# A nanobody on the helices and loops of a ferredoxin

The surface covered by this nanobody lay on a ferredoxin from Nitrososphaerota. It included a cysteine-rich loop running into a short helix with exposed isoleucines and, alongside them, another helix carrying acidic side chains.

The target sequence: MGRKTKNVSPEPKKNHQNSQSKAFDHNLSVDVDESLCIGCCSCEIIAPKVFTIDKLKMINPKSHVHNQYGASYEKIMDAAETCPTKAIQVGERKSGKKIFPR

The starting nanobody: QVQLQESGGGLVQAGGSLRLSCAASEHTDNLIFKGWFRQAPGKEREFVAAIILIIDRAYYADSVKGRFTISRDNAKRTQYLQMSSLKPEDTAVYYCAAEEYHVEPGTPYVKMYWGQGTQVTVSS

Co-folded model of the target and the binder:
């Protein structure tokens, strides 16, 4: 595939969205401390392309990070600040420095 | 215990507008959010819009962003959903919801309160 390909036919469709996983280019690492998470919906409301809650579980659904790059810095911080138990941990990806909680 | 009551649903033509209201029976100080969810026939209940109270910011599902606006009147304990540019895909039962954070002796927990729902039907 060394030649320039304008007007090429659509690629075969794939069922995953890896190219969309980097919608935001930031230096953040986001994690949920499941021991602190109590299943509040706010993180999924604020940043649904980062967090999901397994609402099918009967007992203690937990927030899960499914895309580190799914929201802006500001939305990730809004989710972290809103979490009532401060279960969302935010750091700098390269350095490992803790940004939140603090 | 807080009770939520929706009003303002109805039948509207595509491109039209409708304003939903949700009145709360009492004030509570520990709300995380107030908002709206909807459920179309044969589909799971889905998020529409909410105000996150600690940061006083509104968030919207992608499917309604730019068309719906959420607001509130705290003196009346009422929140509103202004729906504009309505599409047949917006047809659903709309539920007012609130989530409360409880800190008691023992393990903290959250509780979701739901209204009874109000039907919105958008004809083509």
């Amino acid at each position: 595939m060394g030649r320039k390909t304008k007007n090429v036919s659509p690629e075969p469709k794939k069922n995953h969205q890896n190219s969309q996983s980097k919608a935001f280019d930031h230096n953040l690492s986001v994690d949920v401390d499941e021991s602190l998470c109590i299943g509040c919906c706010s993180c999924e409301i604020i940043a649904p392309k980062v967090f999901t809650i397994d609402k099918l579980k009967m007992i203690n659904p937990k927030s899960h990070v499914h895309n580190q790059y799914g929201a802006s810095y500001e939305k990730i911080m809004d989710a972290a600040e809103t979490c009532p138990t401060k279960a969302i941990q935010v750091g700098e990806r390269k350095s490992g420095k803790k940004i939140f909680p603090r | 215990q807080v009770q939520l009551q929706e009003s303002g649903g109805g039948l509207v033509q595509a491109g039209g507008s409708l304003r939903l209201s949700c009145a709360a029976s009492e004030h509570t100080d520990n709300l995380i959010f107030k908002g709206w969810f909807r459920q179309a026939p044969g589909k799971e209940r889905e998020f529409v819009a909410a105000i996150i109270l600690i940061i006083d910011r509104a968030y919207y599902a992608d499917s309604v962003k730019g068309r719906f606006t959420i607001s509130r009147d705290n003196a009346k304990r009422t929140q509103y959903l202004q729906m504009s540019s309505l599409k047949p895909e917006d047809t659903a039962v709309y539920y007012c919801a609130a989530e409360e954070y409880h800190v008691e002796p023992g393990t903290p927990y959250v509780k979701m309160y739901w209204g009874q729902g109000t039907q919105v039907t958008v004809s083509s």

Binding was never measured, and all structures and outcomes here came from computational prediction. Residues are numbered sequentially along each chain, not by an antibody scheme.

At the start, the binder's F33, F47, I52 and Y59 covered the target's I45 and I46, while its R57 and Y59 met the acidic target residue D78. CDR3 lay over the target's I38, C40 and P84. Each variant was built on the best design so far, called the baseline, and compared with it.

## CDR2 and the acidic helix

L53->R/R57->K, both in CDR2, was predicted to be advantageous. Binder position 53 had no lasting contact with the target before or after. R57 had formed a salt bridge with target D78, whereas the new lysine lay against D78 and paired with both it and E74 as the pose shifted. A flexible cation may have suited these neighboring acids, though its effect was not isolated. Both substitutions entered the baseline.

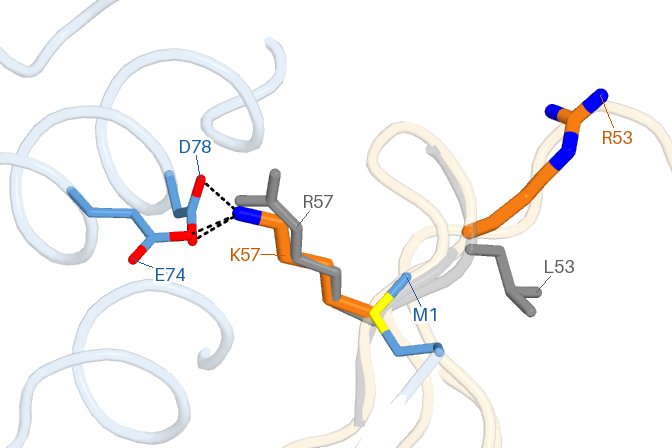
R57->K and L53->R are shown with target M1, E74 and D78, with old side chains in gray, new ones in orange and target residues in blue. Here and below, any dashes link polar atoms that lie close in one sampled model; the text counts only contacts that most of the models share.

K57->G/V110->A brought a large predicted loss. In CDR3, alanine still touched target I38 and C40, as valine had. Glycine, however, gave up the salt bridges to target E74 and D78, and the nanobody shifted, bringing its Y59 against target I45. The missing lysine seemed the likelier cause, and the baseline stood.

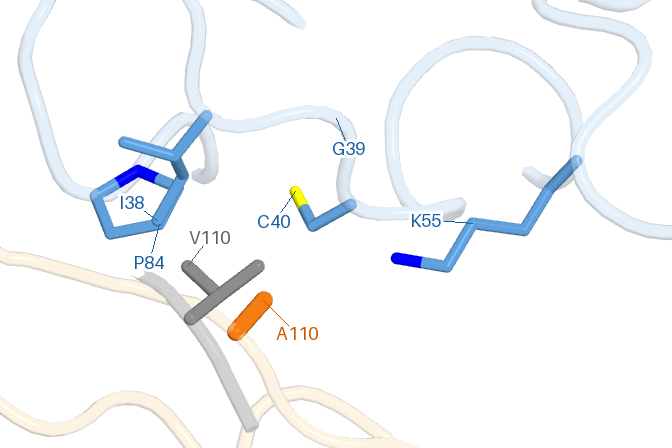
V110->A is shown with target I38, G39, C40, K55 and P84.

## CDR1, CDR3 and the cysteine-rich segment

F33->Y/Y101->M was predicted to stabilize the complex and became the baseline. In CDR1, phenylalanine had rested on target I45, and tyrosine extended that contact to C41 and S42. In CDR3, methionine kept the contact with target P84 but let go of I38. Elsewhere, binder F37 met target L56, binder M112 met target K55, and binder E44 formed a salt bridge with target K57. The broader interface plausibly explained the gain, but neither substitution could be credited alone.

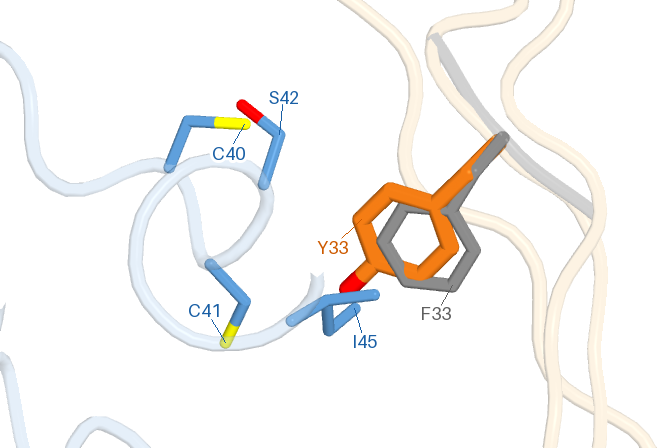
F33->Y appears beside target C40, C41, S42 and I45.

Y33->L/P108->A was predicted to be severely damaging and was discarded. Leucine reached target I45 but not C41 or S42, and the binder's I32, F37 and E44 also lost contacts. In CDR3, A108 settled against target I38, which proline had only grazed. That apparently did not make up for a side chain at 33 with less reach than tyrosine.

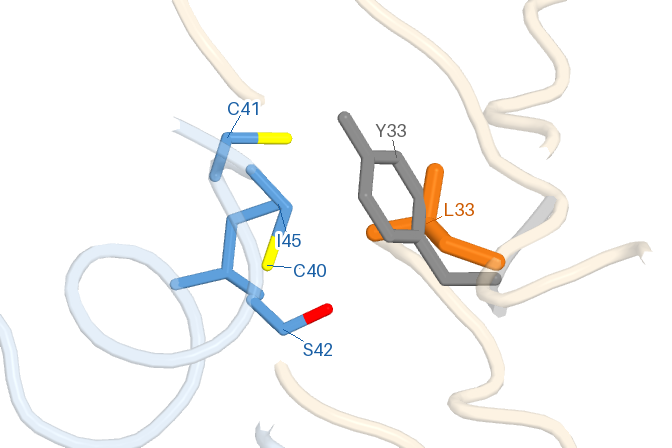
Target C40, C41, S42 and I45 are drawn around Y33->L.

For Y33->R/Y109->T, the predicted loss was large, leaving the baseline unchanged. The variant could not be placed reliably on the target, so its contacts were unknown. Y109 in CDR3 had only brushed target I38, while Y33 had covered C41, S42 and I45. A charge on that mostly nonpolar patch was a reasonable suspect.

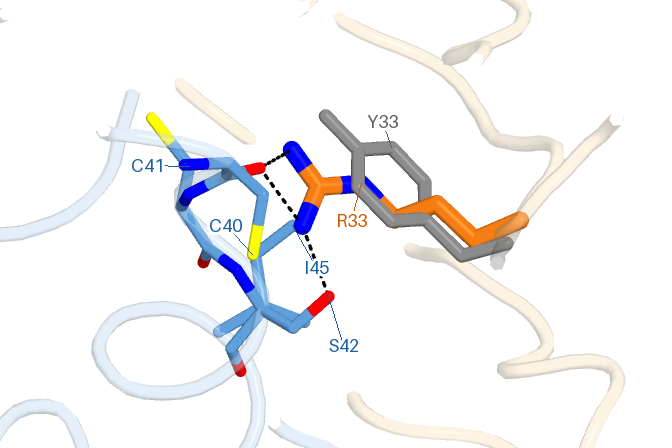
Y33->R is shown with target C40, C41, S42 and I45.

I54->H/E99->L was predicted to destabilize the complex greatly and was dropped. No dependable binding geometry emerged. In the baseline, I54 of CDR2 had hardly reached target T82. E99 of CDR3, by contrast, had lain against target C40, hydrogen-bonded to the backbone of C41 and formed a salt bridge with target K55. Leucine could supply neither polar interaction, which probably mattered more.

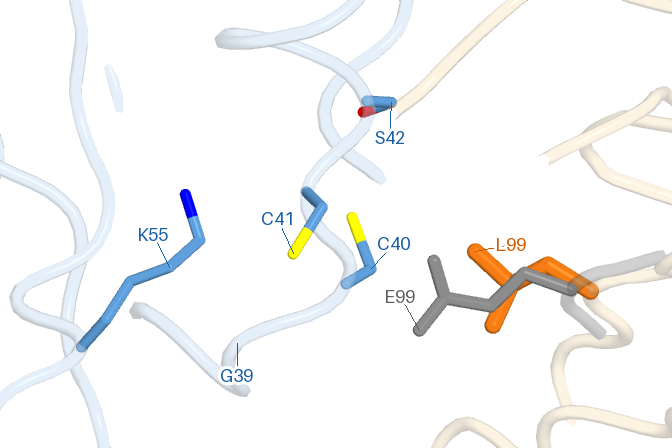
E99->L appears with target G39, C40, C41, S42 and K55.

Y33->R/A50->G produced a steep predicted loss and was not kept. Its pose was uncertain. A50 in CDR2 had made only glancing contact with target I45, although glycine could have loosened the backbone. Arginine at 33 had now fared badly with different partners, strengthening the suspicion that it was a poor match for this patch.

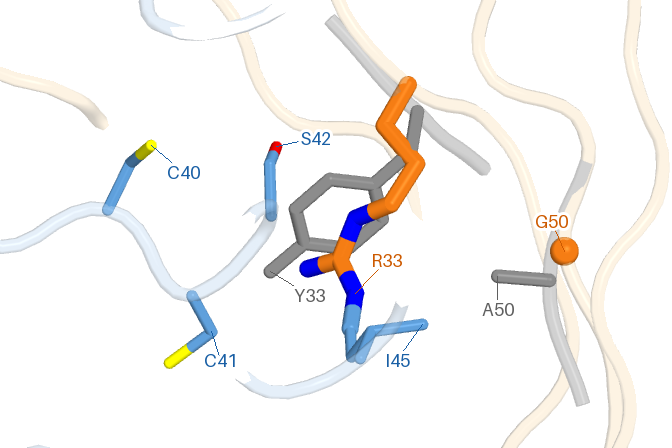
Y33->R and A50->G are drawn with target C40, C41, S42 and I45.

## Between the cysteines and the acidic helix

With K57->R/E99->V, the complex was predicted to be much less stable, so the baseline held. Arginine formed salt bridges with target E74 and D78, preserving the charge pairing there. Valine barely reached target C40 and lost the glutamate's bonds to the C41 backbone and K55. As the pose moved, binder Y33 traded its contact with target C41 for a hydrogen bond to the C40 backbone, and binder F37 and E44 lost their contacts. These changes pointed mainly to the removal of E99.

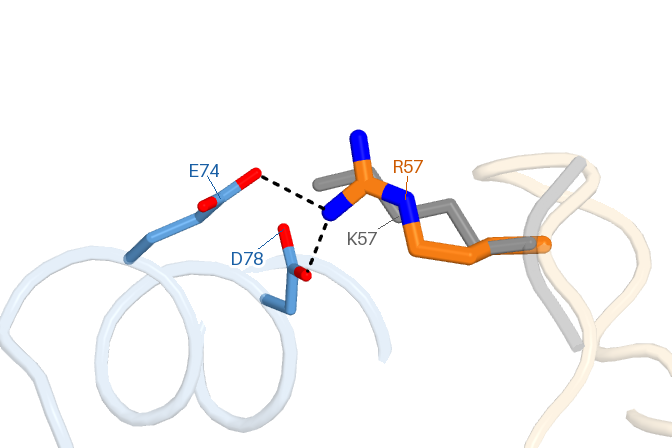
K57->R on the binder is shown with target E74 and D78.

Y33->D/K57->R was predicted to be highly damaging and was set aside. There was no trustworthy pose to inspect. Arginine at binder position 57 had reached the acidic helix in other designs, so suspicion fell on aspartate, a short, charged side chain replacing a broad ring.

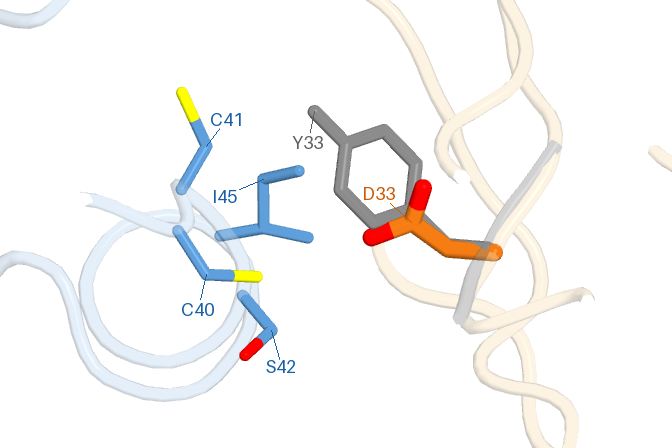
Y33->D is shown with target C40, C41, S42 and I45, with the variant laid onto the baseline's pose.

A large predicted loss followed Y33->N/Y59->R, and neither substitution was retained. The nanobody's position was unresolved. Y59 in CDR2 had rested against target I46 and K75 while hydrogen-bonding to D78. Replacing both tyrosines probably stripped away much of the aromatic cover over the target's isoleucines.

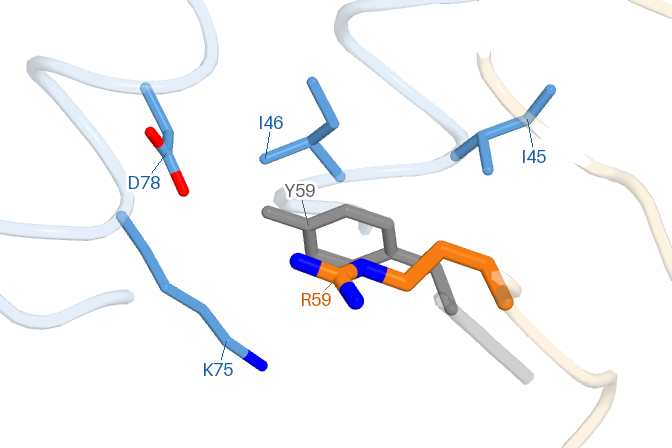
Y59->R appears with target I45, I46, K75 and D78.

Y33->F/Y109->N was predicted to destabilize the complex sharply and went no further. It yielded no reliable pose, and the known contacts did not explain why. Phenylalanine at 33 had sat on target I45 in earlier designs, and Y109 had only skimmed target I38. The result could not be assigned to the missing hydroxyl at 33 alone.

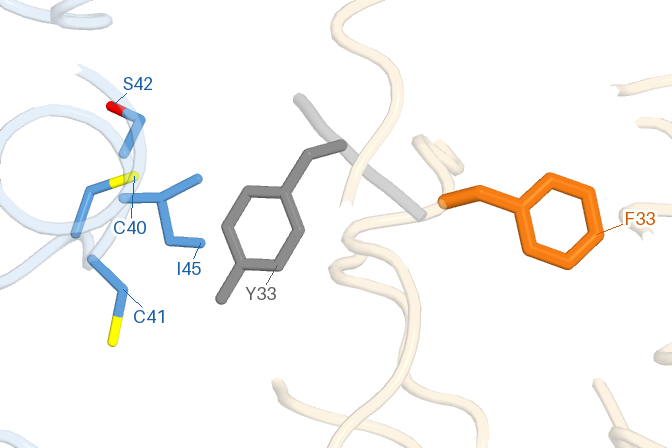
Y33->F is drawn with target C40, C41, S42 and I45, with the variant superimposed on the baseline's pose.

Y59->F/E99->G gave a heavy predicted loss, and the baseline remained. No placement was convincing. Phenylalanine lacked the hydroxyl that had bonded to target D78, and glycine lacked the carboxylate that had engaged target C41 and K55. Losing polar anchors in separate parts of the interface offered a plausible explanation.

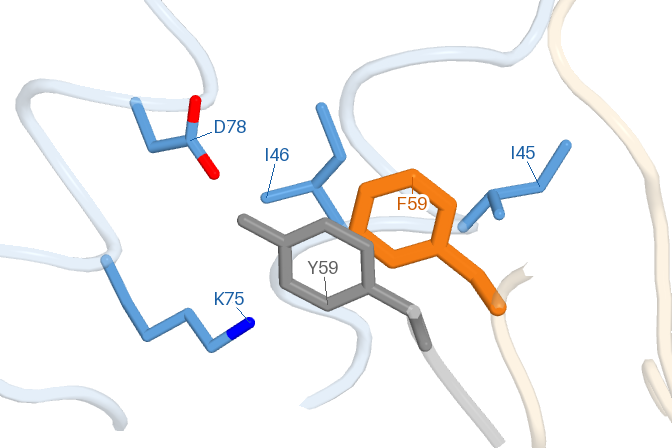
Target I45, I46, K75 and D78 are shown around Y59->F.

## The end of the acidic helix and its neighbors

I54->K/M101->L brought a predicted gain, and both substitutions were carried forward. Where isoleucine had scarcely touched target T82, lysine hydrogen-bonded to the backbone of target E81. Leucine kept methionine's contact with target P84. The added bond may have helped, as may a less flexible hydrophobic side chain against the proline, but their effects were not separated.

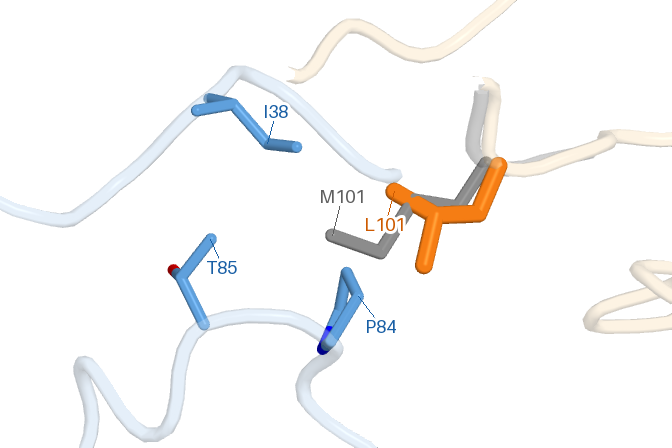
M101->L is shown with target I38, P84 and T85.

K57->A/E99->R was predicted to be very damaging and was rejected. Alanine lost the salt bridges to target E74 and D78. Arginine only grazed target C40, losing the bond to the C41 backbone and the pairing with target K55, whose charge it now shared. In the shifted pose, binder K54 leaned on target E81, but binder Y33, F37 and E44 lost contacts. Both substitutions undid complementary charges, so either could have contributed.

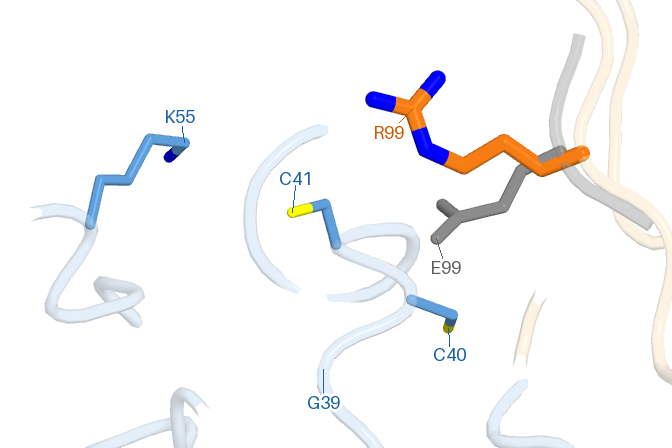
E99->R appears with target G39, C40, C41 and K55.

For I55->K/Y59->M, both in CDR2, the prediction was a large loss, and the baseline stayed. Binder I55 had rested on target D78, and its lysine replacement formed salt bridges with D78 and E81. Methionine touched target I45 and I46 but lacked tyrosine's hydrogen bond to D78, and binder K57 no longer lay against that aspartate. The new charge pairs apparently could not replace the original arrangement around it.

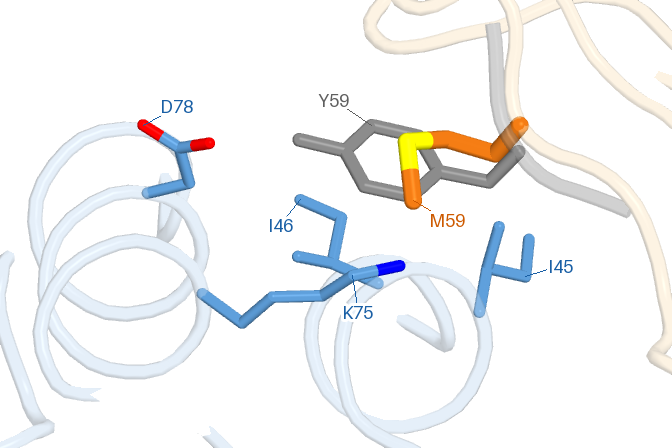
Y59->M is drawn with target I45, I46, K75 and D78.

I52->H/I55->K, also within CDR2, was predicted to destabilize the complex strongly and was not adopted. Histidine kept the contacts with target I46 and T82 and added packing and a hydrogen bond at S42. Lysine paired with target D78 and E81 and hydrogen-bonded to T82. Meanwhile, binder K57 lost its salt bridge to target E74, and framework residues F37 and E44 lost contacts with target L56 and K57. Polar groups must shed water to enter an interface, and that cost, with the losses elsewhere, may have outweighed the new bonds.

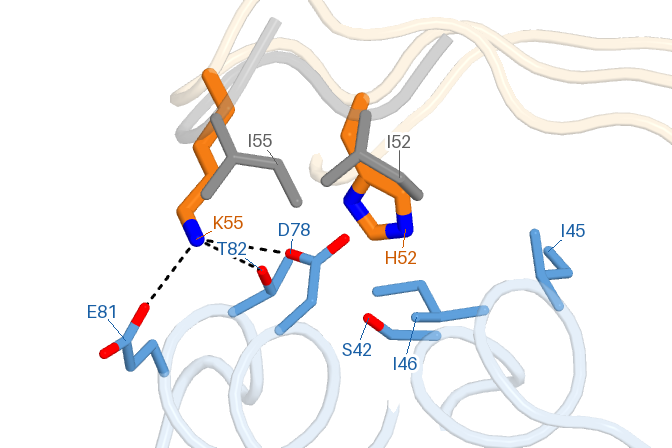
I52->H and I55->K appear with target S42, I45, I46, D78, E81 and T82.

## The isoleucine patch and its borders

Y33->Q/M112->I came out as a predicted loss, leaving the baseline in place. Glutamine kept the contact with target I45 but not C41. In CDR3, M112 had lain against target K55 and L56, whereas isoleucine only brushed C41. Binder A50 and I52 gained contacts around target I45, but binder I32, F37 and E44 lost theirs with target P84, L56 and K57, respectively. Extra contact at the center seemed not to compensate for losses at the edges.

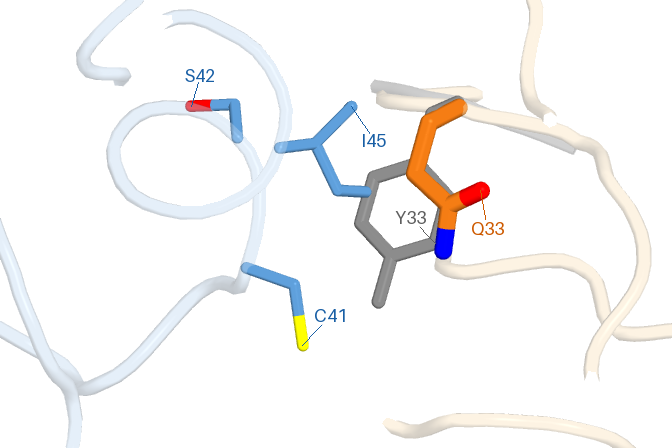
Y33->Q is shown beside target C41, S42 and I45.

Y59->D/L101->F was predicted to be severely damaging and was not carried forward. Its binding geometry remained uncertain. Aspartate removed the ring that had covered target I46 and would have put a negative charge near target D78. Repulsion was a plausible cause, although the bulkier phenylalanine might also have fitted less well than leucine against target P84.

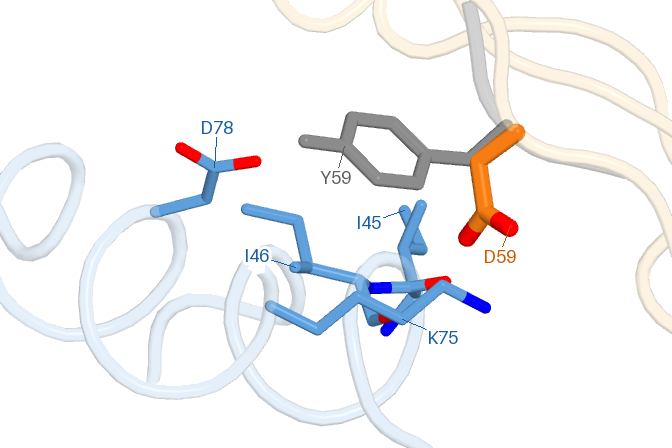
Y59->D is shown with target I45, I46, K75 and D78, with the variant overlaid on the baseline's pose.

## What this surface asked of a binder

The best design carried F33->Y/L53->R/I54->K/R57->K/Y101->L. It represented a large predicted gain over the start, and its interface was modelled with confidence.

Its sequence: QVQLQESGGGLVQAGGSLRLSCAASEHTDNLIYKGWFRQAPGKEREFVAAIIRKIDKAYYADSVKGRFTISRDNAKRTQYLQMSSLKPEDTAVYYCAAEELHVEPGTPYVKMYWGQGTQVTVSS

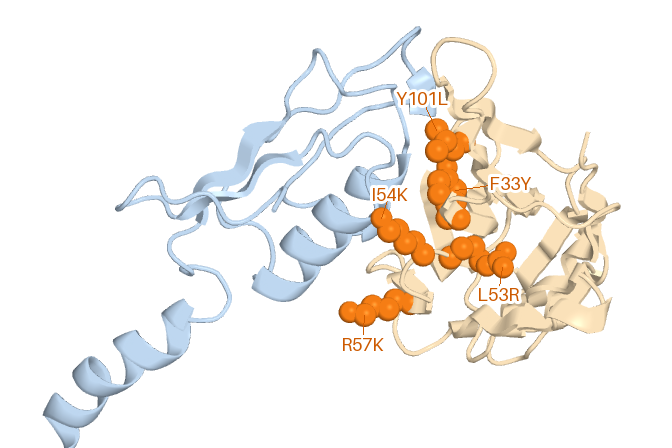
The whole final complex is shown with the target in pale blue, the binder in pale orange and the side chains that differ from the start as orange spheres.

At the center, the predictions favored aromatic and hydrophobic cover for target I45 and I46, supplied by binder Y33, F47, I52 and Y59. The tyrosines also reached beyond that patch, Y33 to target C41 and Y59 to a hydrogen bond with target D78. Beside the cysteines, they favored glutamate at binder position 99, which engaged the target's C41 backbone and K55.

Along the acidic helix, the preferred arrangement had lysine at binder position 57 for target E74 and D78, lysine at 54 for the E81 backbone, and isoleucine at 55 against D78. Nonpolar side chains lined the edges: binder L101 on target P84, V110 on I38 and C40, and F37, M112 and W114 on L56. Nearby, binder E44 paired with target K57.

The predictions argued against replacing binder Y33, Y59 or E99, removing the positive charge at 57, or putting lysine at 55, although every such change was tested alongside another. They also cautioned against judging a substitution by its new bonds alone, since several variants gained local contacts, lost the framework's hold on target L56 and K57, and were predicted to be less stable overall.